# Reading a binder's interface with a MarR family regulator

The surface we are looking at is mostly helical, with nonpolar patches bordered by charged and polar side chains. It belongs to a MarR family winged helix-turn-helix transcriptional regulator from Methylocystis, and we approach it with a three-helix minibinder of 94 residues.

Target sequence: MAFSEQVAADHGVTVQWYQALLVVRTFRGAKHISVGELAEQLMIRDHSAAELVSRLAQAKLVRRKTDPTDRRRSLVVITRAGDRRLSELAAVHLKKLRDTRGALLNFFRTATGSQ

Starting binder: SILAEVLIDLYLAALAVFEEVKGMSEEEKLKVLFEFFQFLIIYLRSAIVVVEKEKEDGDDDDDEEEEEELLYLLLDLANKFKKKVKKKIKKAKQ

Folding the sequences together gives this model.
């Protein structure tokens, strides 16, 4: 977590925003997800996911559209700006992991609570 | 390739996790496994984004489509294992 927080902060987004964009972008290869599915994937409450989507939409990183199969449901779709921002963050995240394999091992030691 | 680097990172992380948990209780091992799969899912989704971006930019079509499919398969497996570990953690608390 701390490593991912560092990368996200370096690019002006929170770790939660990064994780949400990742899920929207990669959910079953479709580049969209319902708000309820996003909440499940992030393991947060539905209203927290809805608030997160509103903030991401205000920042123009995602948009809402009506689900054509169930008009009572909203889909969250990544925008071109959101996709570009996510791609930049993902490339930096992977490059830093490859460059610092020792940091990956230390991350797991700190994440296990054996501190 | 990106897939090869992901597989190497997963192998090294798995070895580190197994070494760290050897003296732990079953409950502690489950917590470590849950954190491992949470990290793995983020890592796999990040790798998918990079691979799909290279595909959109018109890069070589050597093995990118096969790598993408394998990354999604690994992501699905990681999500399933995370759910199984979560269920075991809940059972241990009962």
């Amino acid at each position: 977590m701390a490593f991912s927080e560092q990368v996200a902060a370096d690019h002006g987004v929170t770790v939660q925003w990064y994780q949400a964009l990742l899920v929207v972008r990669t959910f079953r290869g479709a580049k969209h997800i319902s708000v309820g599915e996003l909440a499940e994937q992030l393991m947060i409450r539905d209203h927290s996911a809805a608030e997160l989507v509103s903030r991401l939409a205000q920042a123009k990183l995602v948009r809402r559209k009506t689900d054509p199969t169930d008009r009572r449901r909203s889909l969250v779709v990544i925008t071109r700006a959101g996709d570009r921002r996510l791609s930049e963050l993902a490339a930096v995240h992977l490059k830093k992991l490859r460059d610092t394999r020792g940091a990956l091992l230390n991350f797991f030691r700190t994440a296990t609570g054996s501190q | 390739s990106i897939l090869a680097e992901v597989l190497i990172d997963l192998y090294l992380a798995a070895l580190a996790v197994f070494e760290e948990v050897k003296g732990m209780s079953e409950e502690e091992k489950l917590k470590v496994l849950f954190e491992f799969f949470q990290f793995l899912i983020i890592y796999l989704r990040s790798a998918i984004v990079v691979v799909e971006k290279e595909k959109e930019d018109g890069d070589d079509d050597d093995d990118e489509e096969e790598e993408e499919e394998l990354l999604y398969l690994l992501l699905d497996l990681a999500n399933k294992f995370k759910k199984k570990v979560k269920k075991k953690i809940k059972k241990a608390k009962q």

The binder's second helix lies across the target's Leu22, Thr26, Ala90 and Leu94, while its first helix meets the stretch from Arg98 to Phe108. Every structure and binding change here is a computer prediction, with no experimental observation behind it. Replacements are always in the binder, and each variant is compared with the baseline, the best design so far.

## The second helix and its neighbours

We begin with K53Q+Y72L. The binder's Lys53 grazes the target's Ser87, and its Tyr72 rests against Thr26. The pair is predicted to diminish binding sharply. Gln53 gains a hydrogen bond to Ser87, but Leu72 leaves the target, and the binder's Glu56 loses its salt bridge to Arg25. The new bond apparently cannot repay those losses.

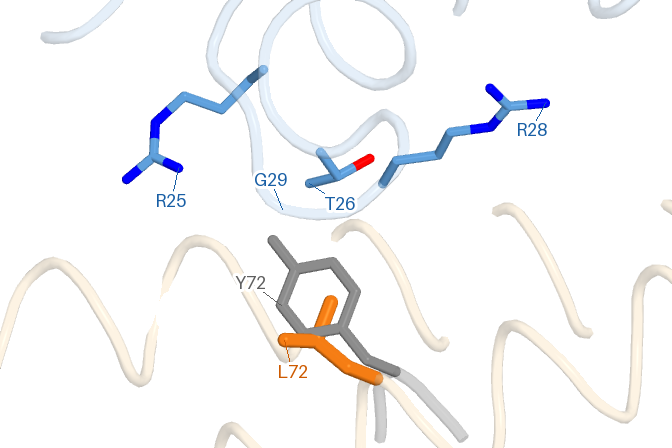
Y72L near the target's Arg25, Thr26, Arg28 and Gly29, with the old side chain gray, the new one orange and target residues blue. In every panel, a dashed line is a polar contact in that particular model; only those that persist from model to model count as bonds in the text.

Next comes F34L+R45G+V50A. On the target, Phe34 touches Met43, and Val50 covers Ala90, Ala91 and Leu94. The binder's Arg45 lies along Leu22, Val23 and Thr26, hydrogen bonding to Thr26 and Gln41. This variant is predicted to be damaging. Leu34 loses contact, while Gly45 and Ala50 only brush the surface. All three side chains shrink, so lost packing and hydrogen bonds are a likely cause.

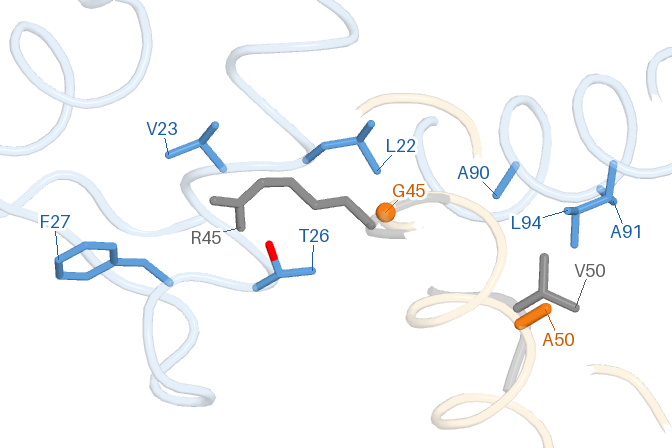
R45G and V50A with the target's Leu22, Thr26, Ala90 and Leu94.

In L12F+E52A+L75F, the binder's Leu12 starts in light contact with the target's Arg101 and Leu105, Glu52 forms a salt bridge with Arg25, and Leu75 has no lasting partner on the target. The prediction is that binding diminishes greatly. The binder cannot be placed reliably, so we can only suspect the missing charge pair or crowding by the new rings.

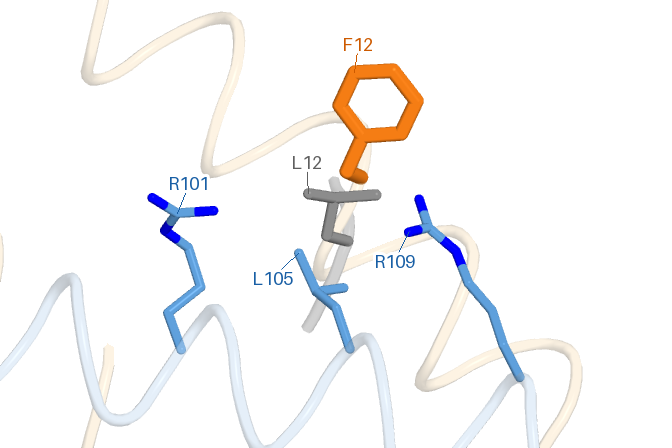
L12F beside the target's Arg101, Leu105 and Arg109.

Now take F34H+I42V+R45Y. The binder's Phe34 and Arg45 have the partners we just met, and Ile42 touches the target's Met1 and Gln19. Together these replacements are predicted to be severely damaging, and the arrangement of the complex becomes uncertain. A rigid tyrosine may be unable to reproduce arginine's reach and hydrogen bonding, though the other replacements could contribute.

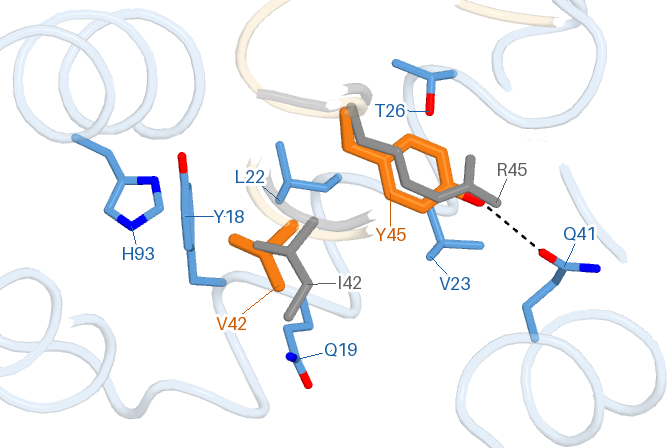
R45Y and I42V among the target's Gln19, Leu22, Thr26 and Gln41.

S46N+V50D changes two binder residues that meet the target's Leu94; Ser46 also hydrogen bonds to Tyr18. Binding is predicted to diminish steeply, again without a trustworthy structure. Plausibly, the larger asparagine fits poorly, and aspartate pays heavily for shedding water against a nonpolar patch.

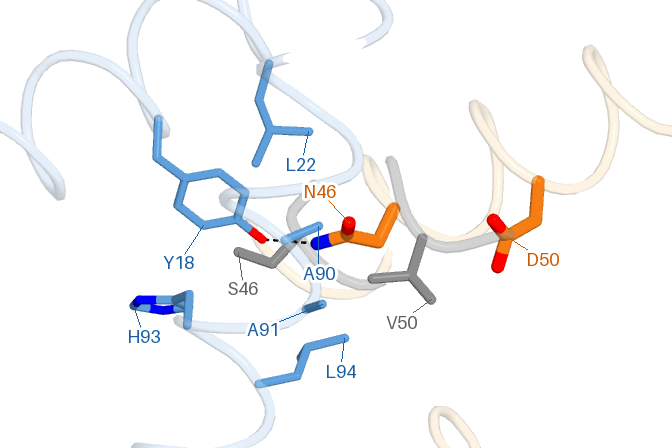
S46N and V50D facing the target's Tyr18, Ala90 and Leu94.

With I42L+R45A+K83L we revisit the binder's Ile42, by the target's Gln19, and Arg45, by Thr26 and Gln41. Lys83 merely skims the target's Glu40. The combination is predicted to diminish binding. Leu42 shifts to Tyr18, Leu83 has no partner, and Ala45 keeps only Leu22. Losing the arginine's hydrogen bonds is again a reasonable suspect.

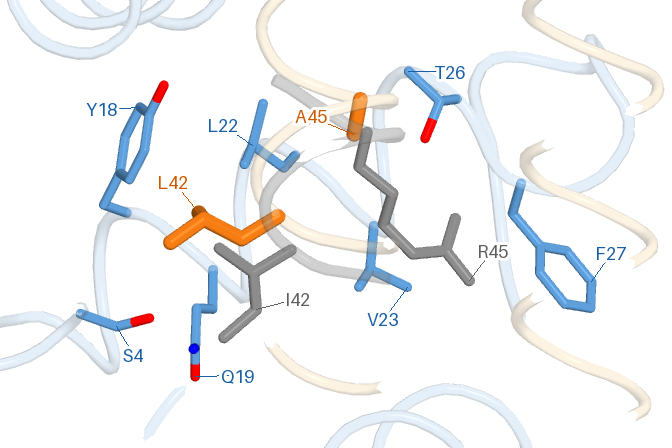
I42L and R45A near the target's Tyr18, Gln19, Leu22 and Thr26.

A13F+I48N spans two binder helices: Ala13 sits against the target's Phe108, and Ile48 against Thr26. This one is predicted to be highly damaging. Phe13 only glances off Leu97, and Asn48 hardly reaches Thr26. The ring may be too bulky for alanine's niche, while asparagine offers less nonpolar surface than isoleucine.

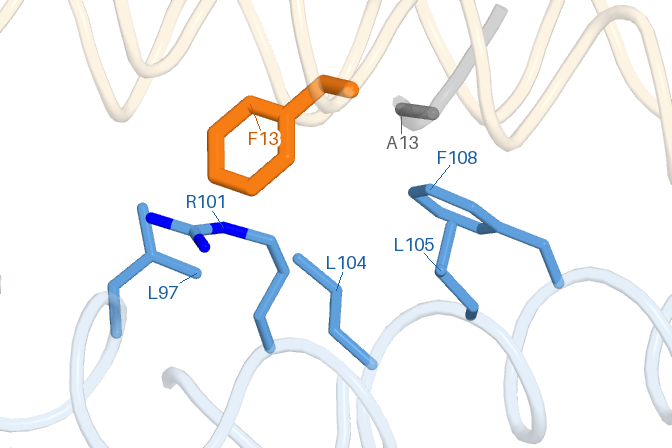
A13F with the target's Leu97, Leu105 and Phe108.

## Around the target's Tyr18, Gln19 and Gln41

Consider I42T+K82R. The binder's Ile42 contacts the target's Met1 and Gln19, while Lys82, on the third helix, brushes Gln41 and Met43. The pair is predicted to boost binding, and it becomes our baseline. Arg82 hydrogen bonds to the backbone of Gln41 and settles against Met43. Thr42 sits lightly in a partly polar pocket that includes Tyr18, Gln19 and His93. Arginine's reach and threonine's hydroxyl could both help, and we cannot separate them.

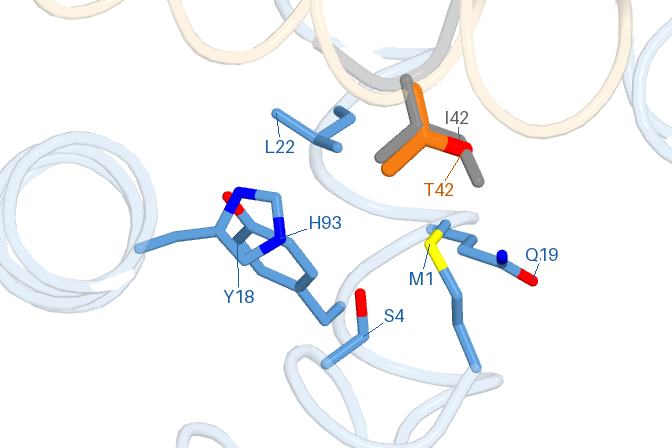
I42T surrounded by the target's Tyr18, Gln19, Leu22 and His93.

On that baseline we try L12V+Y43L+S46A. The binder's Leu12 now lies against the target's Arg101 and Leu105, and Tyr43 against Leu94 and Leu97. Ser46 touches Ala90 and Leu94 and hydrogen bonds to Tyr18. These replacements are predicted to be advantageous, so all three join the baseline. Val12 meets Leu104 and Leu105, Leu43 makes only light contact, and Ala46 keeps its nonpolar neighbours without the hydrogen bond. The binder's Glu5 also switches from Arg98 to Arg101. Smaller side chains may let the helices seat more comfortably.

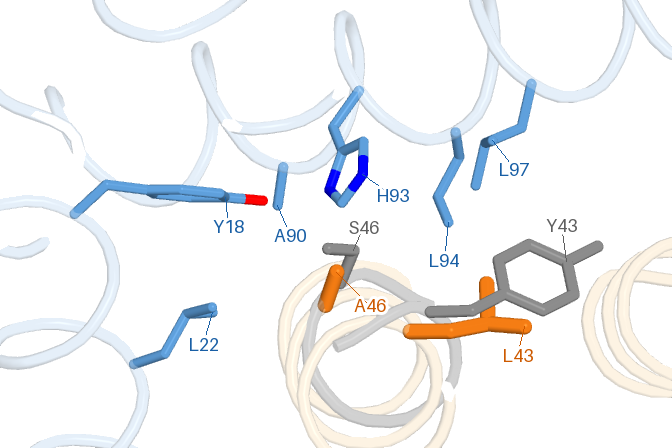
S46A and Y43L by the target's Tyr18, Ala90, Leu94 and Leu97.

## The face from Ala90 to Phe108

In E5W+I8W+I48Q, the binder's Glu5 and Ile8 both start on the target's Arg101, through a salt bridge and packing respectively, and Ile48 starts on Thr26. We get a large predicted drop in binding. Gln48 still touches Thr26, but neither tryptophan holds on to the target, and the binder's Leu15 leaves Phe108. Losing the charge pair while adding bulk probably unseats the first helix.

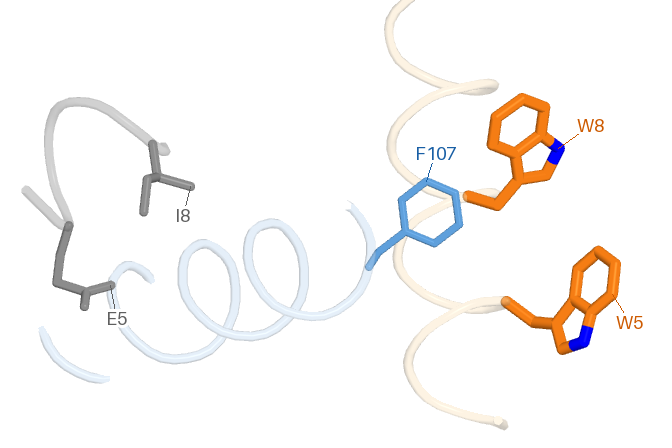
E5W and I8W near the target's Phe107, with the old binder laid onto the new pose.

Then there is F39L+A46I. The binder's Phe39 touches the target's Met1 and Leu97, and Ala46 touches Ala90 and Leu94. The variant is predicted to be very damaging. Leu39 loses Leu97, and although Ile46 adds Leu22 and His93, the binder's Glu5 parts from Arg101 and Val49 from Ser87. Isoleucine may act as a wedge here: extra contacts need not mean a better fit.

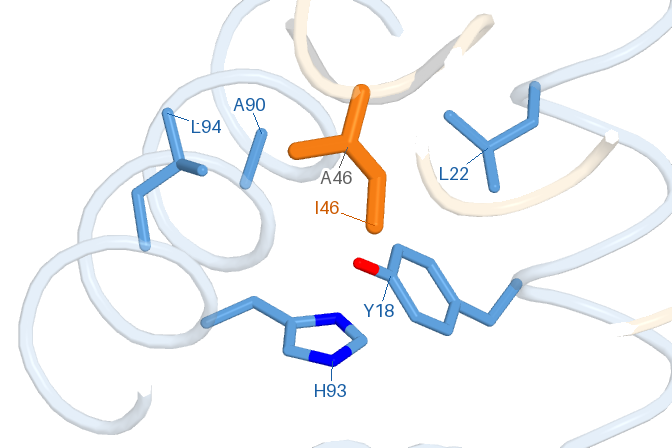
A46I among the target's Tyr18, Leu22, Ala90, His93 and Leu94.

E5F+I8M+E52P involves the binder's Glu5 and Ile8, at the target's Arg101, and Glu52, paired with Arg25. It is predicted to diminish binding substantially. Phe5 moves to Arg98, Met8 scarcely meets Arg101, and Pro52 is out of contact. Both glutamates' salt bridges are gone, and proline, which lacks a backbone hydrogen bond donor, may also distort the helix.

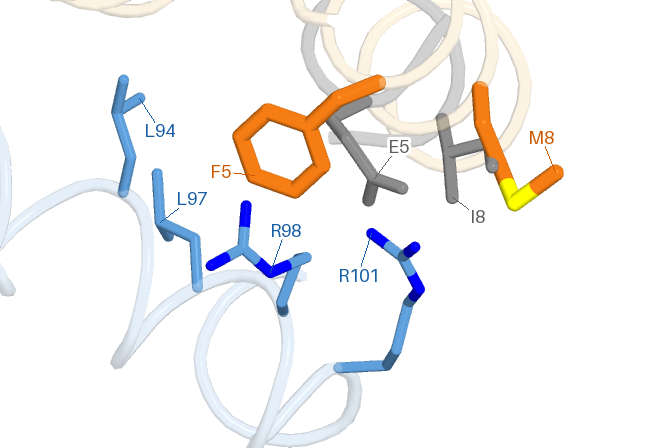
E5F and I8M near the target's Leu97, Arg98 and Arg101.

## Beyond the contact surface

Neither binder residue in E20Y+E35A keeps a regular contact with the target in this baseline. The replacements are predicted to be tolerated, with no clear gain, so we leave them behind. Tyr20 and Ala35 also stay clear of the target, which probably explains the indifference.

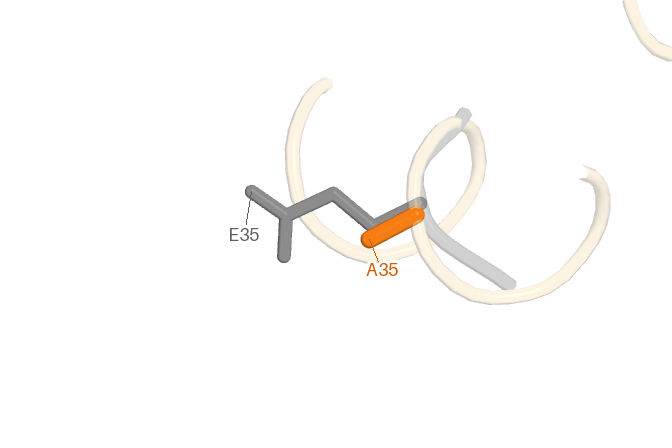
E35A, with no target residue close enough to draw.

For D76N+V85T we move to the binder's third helix, where Asp76 and Val85 likewise lack lasting target partners. Predicted binding is essentially unchanged, and the baseline stands. The new residues find no partners either, so their altered charge and polarity seem to matter little.

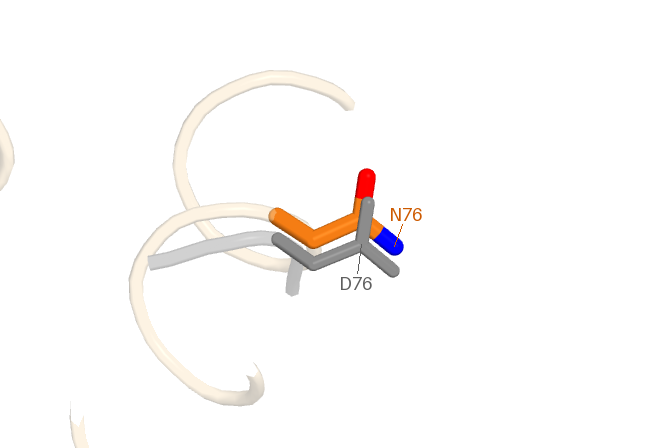
D76N, with no target residue within drawing distance.

## Thr26, Leu94 and Arg101

F39V+R45N+V50L returns to the second helix. On the target, Phe39 reaches Met1 and Leu97, Arg45 hydrogen bonds to Thr26 and Gln41, and Val50 covers Ala90 and Leu94. The trio is predicted to be strongly damaging. Val39 loses Leu97, and Asn45 keeps the bond to Thr26 but loses Val23 and Gln41. Leu50 adds Ala91, apparently too little to offset the shortened reach at the other positions.

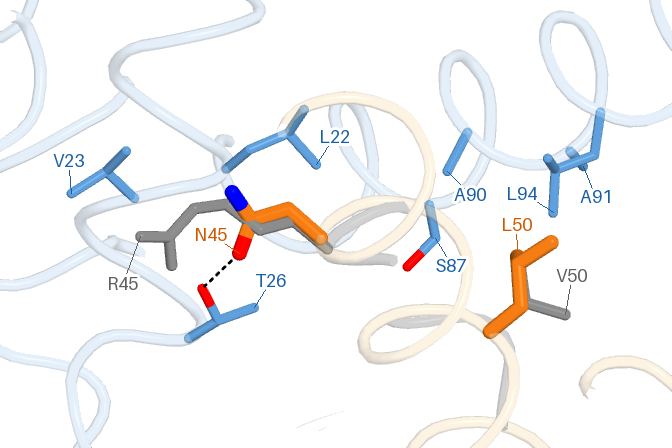
R45N and V50L with the target's Leu22, Thr26, Ala90 and Leu94.

In I8R+V17T, the binder's Ile8 leans on the target's Arg101, while Val17 has no persistent target contact. This pair is predicted to be tolerated, with binding about level, and is not carried forward. Thr17 remains unengaged. Arg8 still lies against Arg101 despite their like charges, perhaps because its long stem preserves the packing.

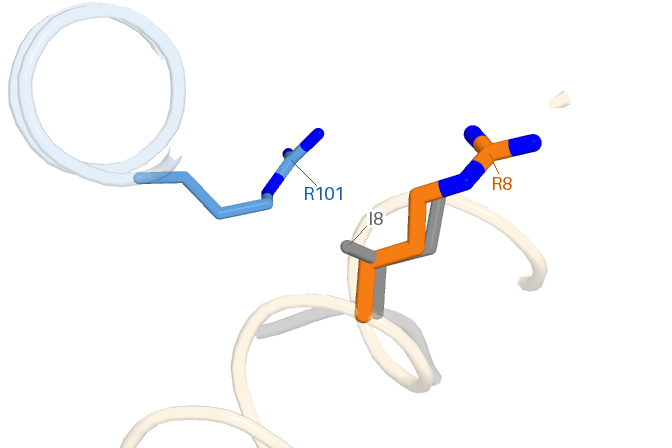
I8R next to the target's Arg101.

## What this target wants

The best design overall carries L12V+I42T+Y43L+S46A+K82R. It is predicted to bind far better than the start, with a confidently modelled interface.

Final binder: SILAEVLIDLYVAALAVFEEVKGMSEEEKLKVLFEFFQFLITLLRAAIVVVEKEKEDGDDDDDEEEEEELLYLLLDLANKFRKKVKKKIKKAKQ

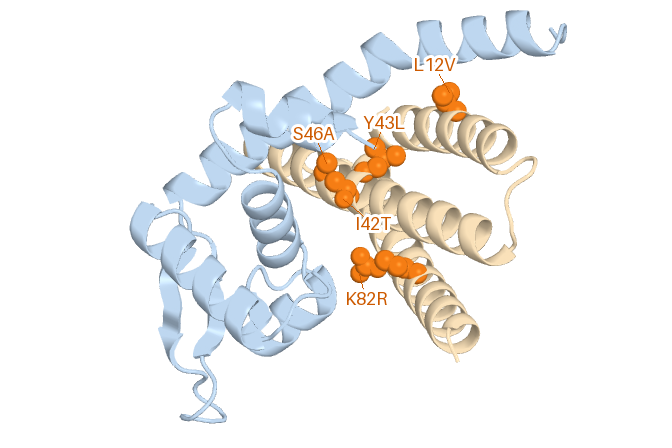
The final complex, with the target pale blue, the binder pale orange and side chains that differ from the start as orange spheres.

Because replacements always came in groups, the preferences of single positions remain inferences. Along the binder's second helix, the predictions favor a small residue at 46 and valines at 49 and 50, facing the nonpolar patch around the target's Ala90. They favor keeping Phe39 against the target's Leu97 and Ile48 against Thr26, with leucine at binder position 43. On the first helix, a compact Val12 suits the target's Leu104 and Leu105.

Around this core, the predictions favor well-matched polar side chains. The binder's Arg45 reaches the target's Thr26 and Gln41, Arg82 binds the Gln41 backbone, and Thr42 hydrogen bonds to Gln19 in the final model. The binder's Glu5 and Asp9 pair with Arg101, and Glu52 with Arg25.

The changes to avoid, by these predictions, are replacing Arg45, stripping away the acidic partners of the target's arginines, adding bulk at binder positions 12, 13 or 46, and putting a charge at 50 or a proline in the second helix.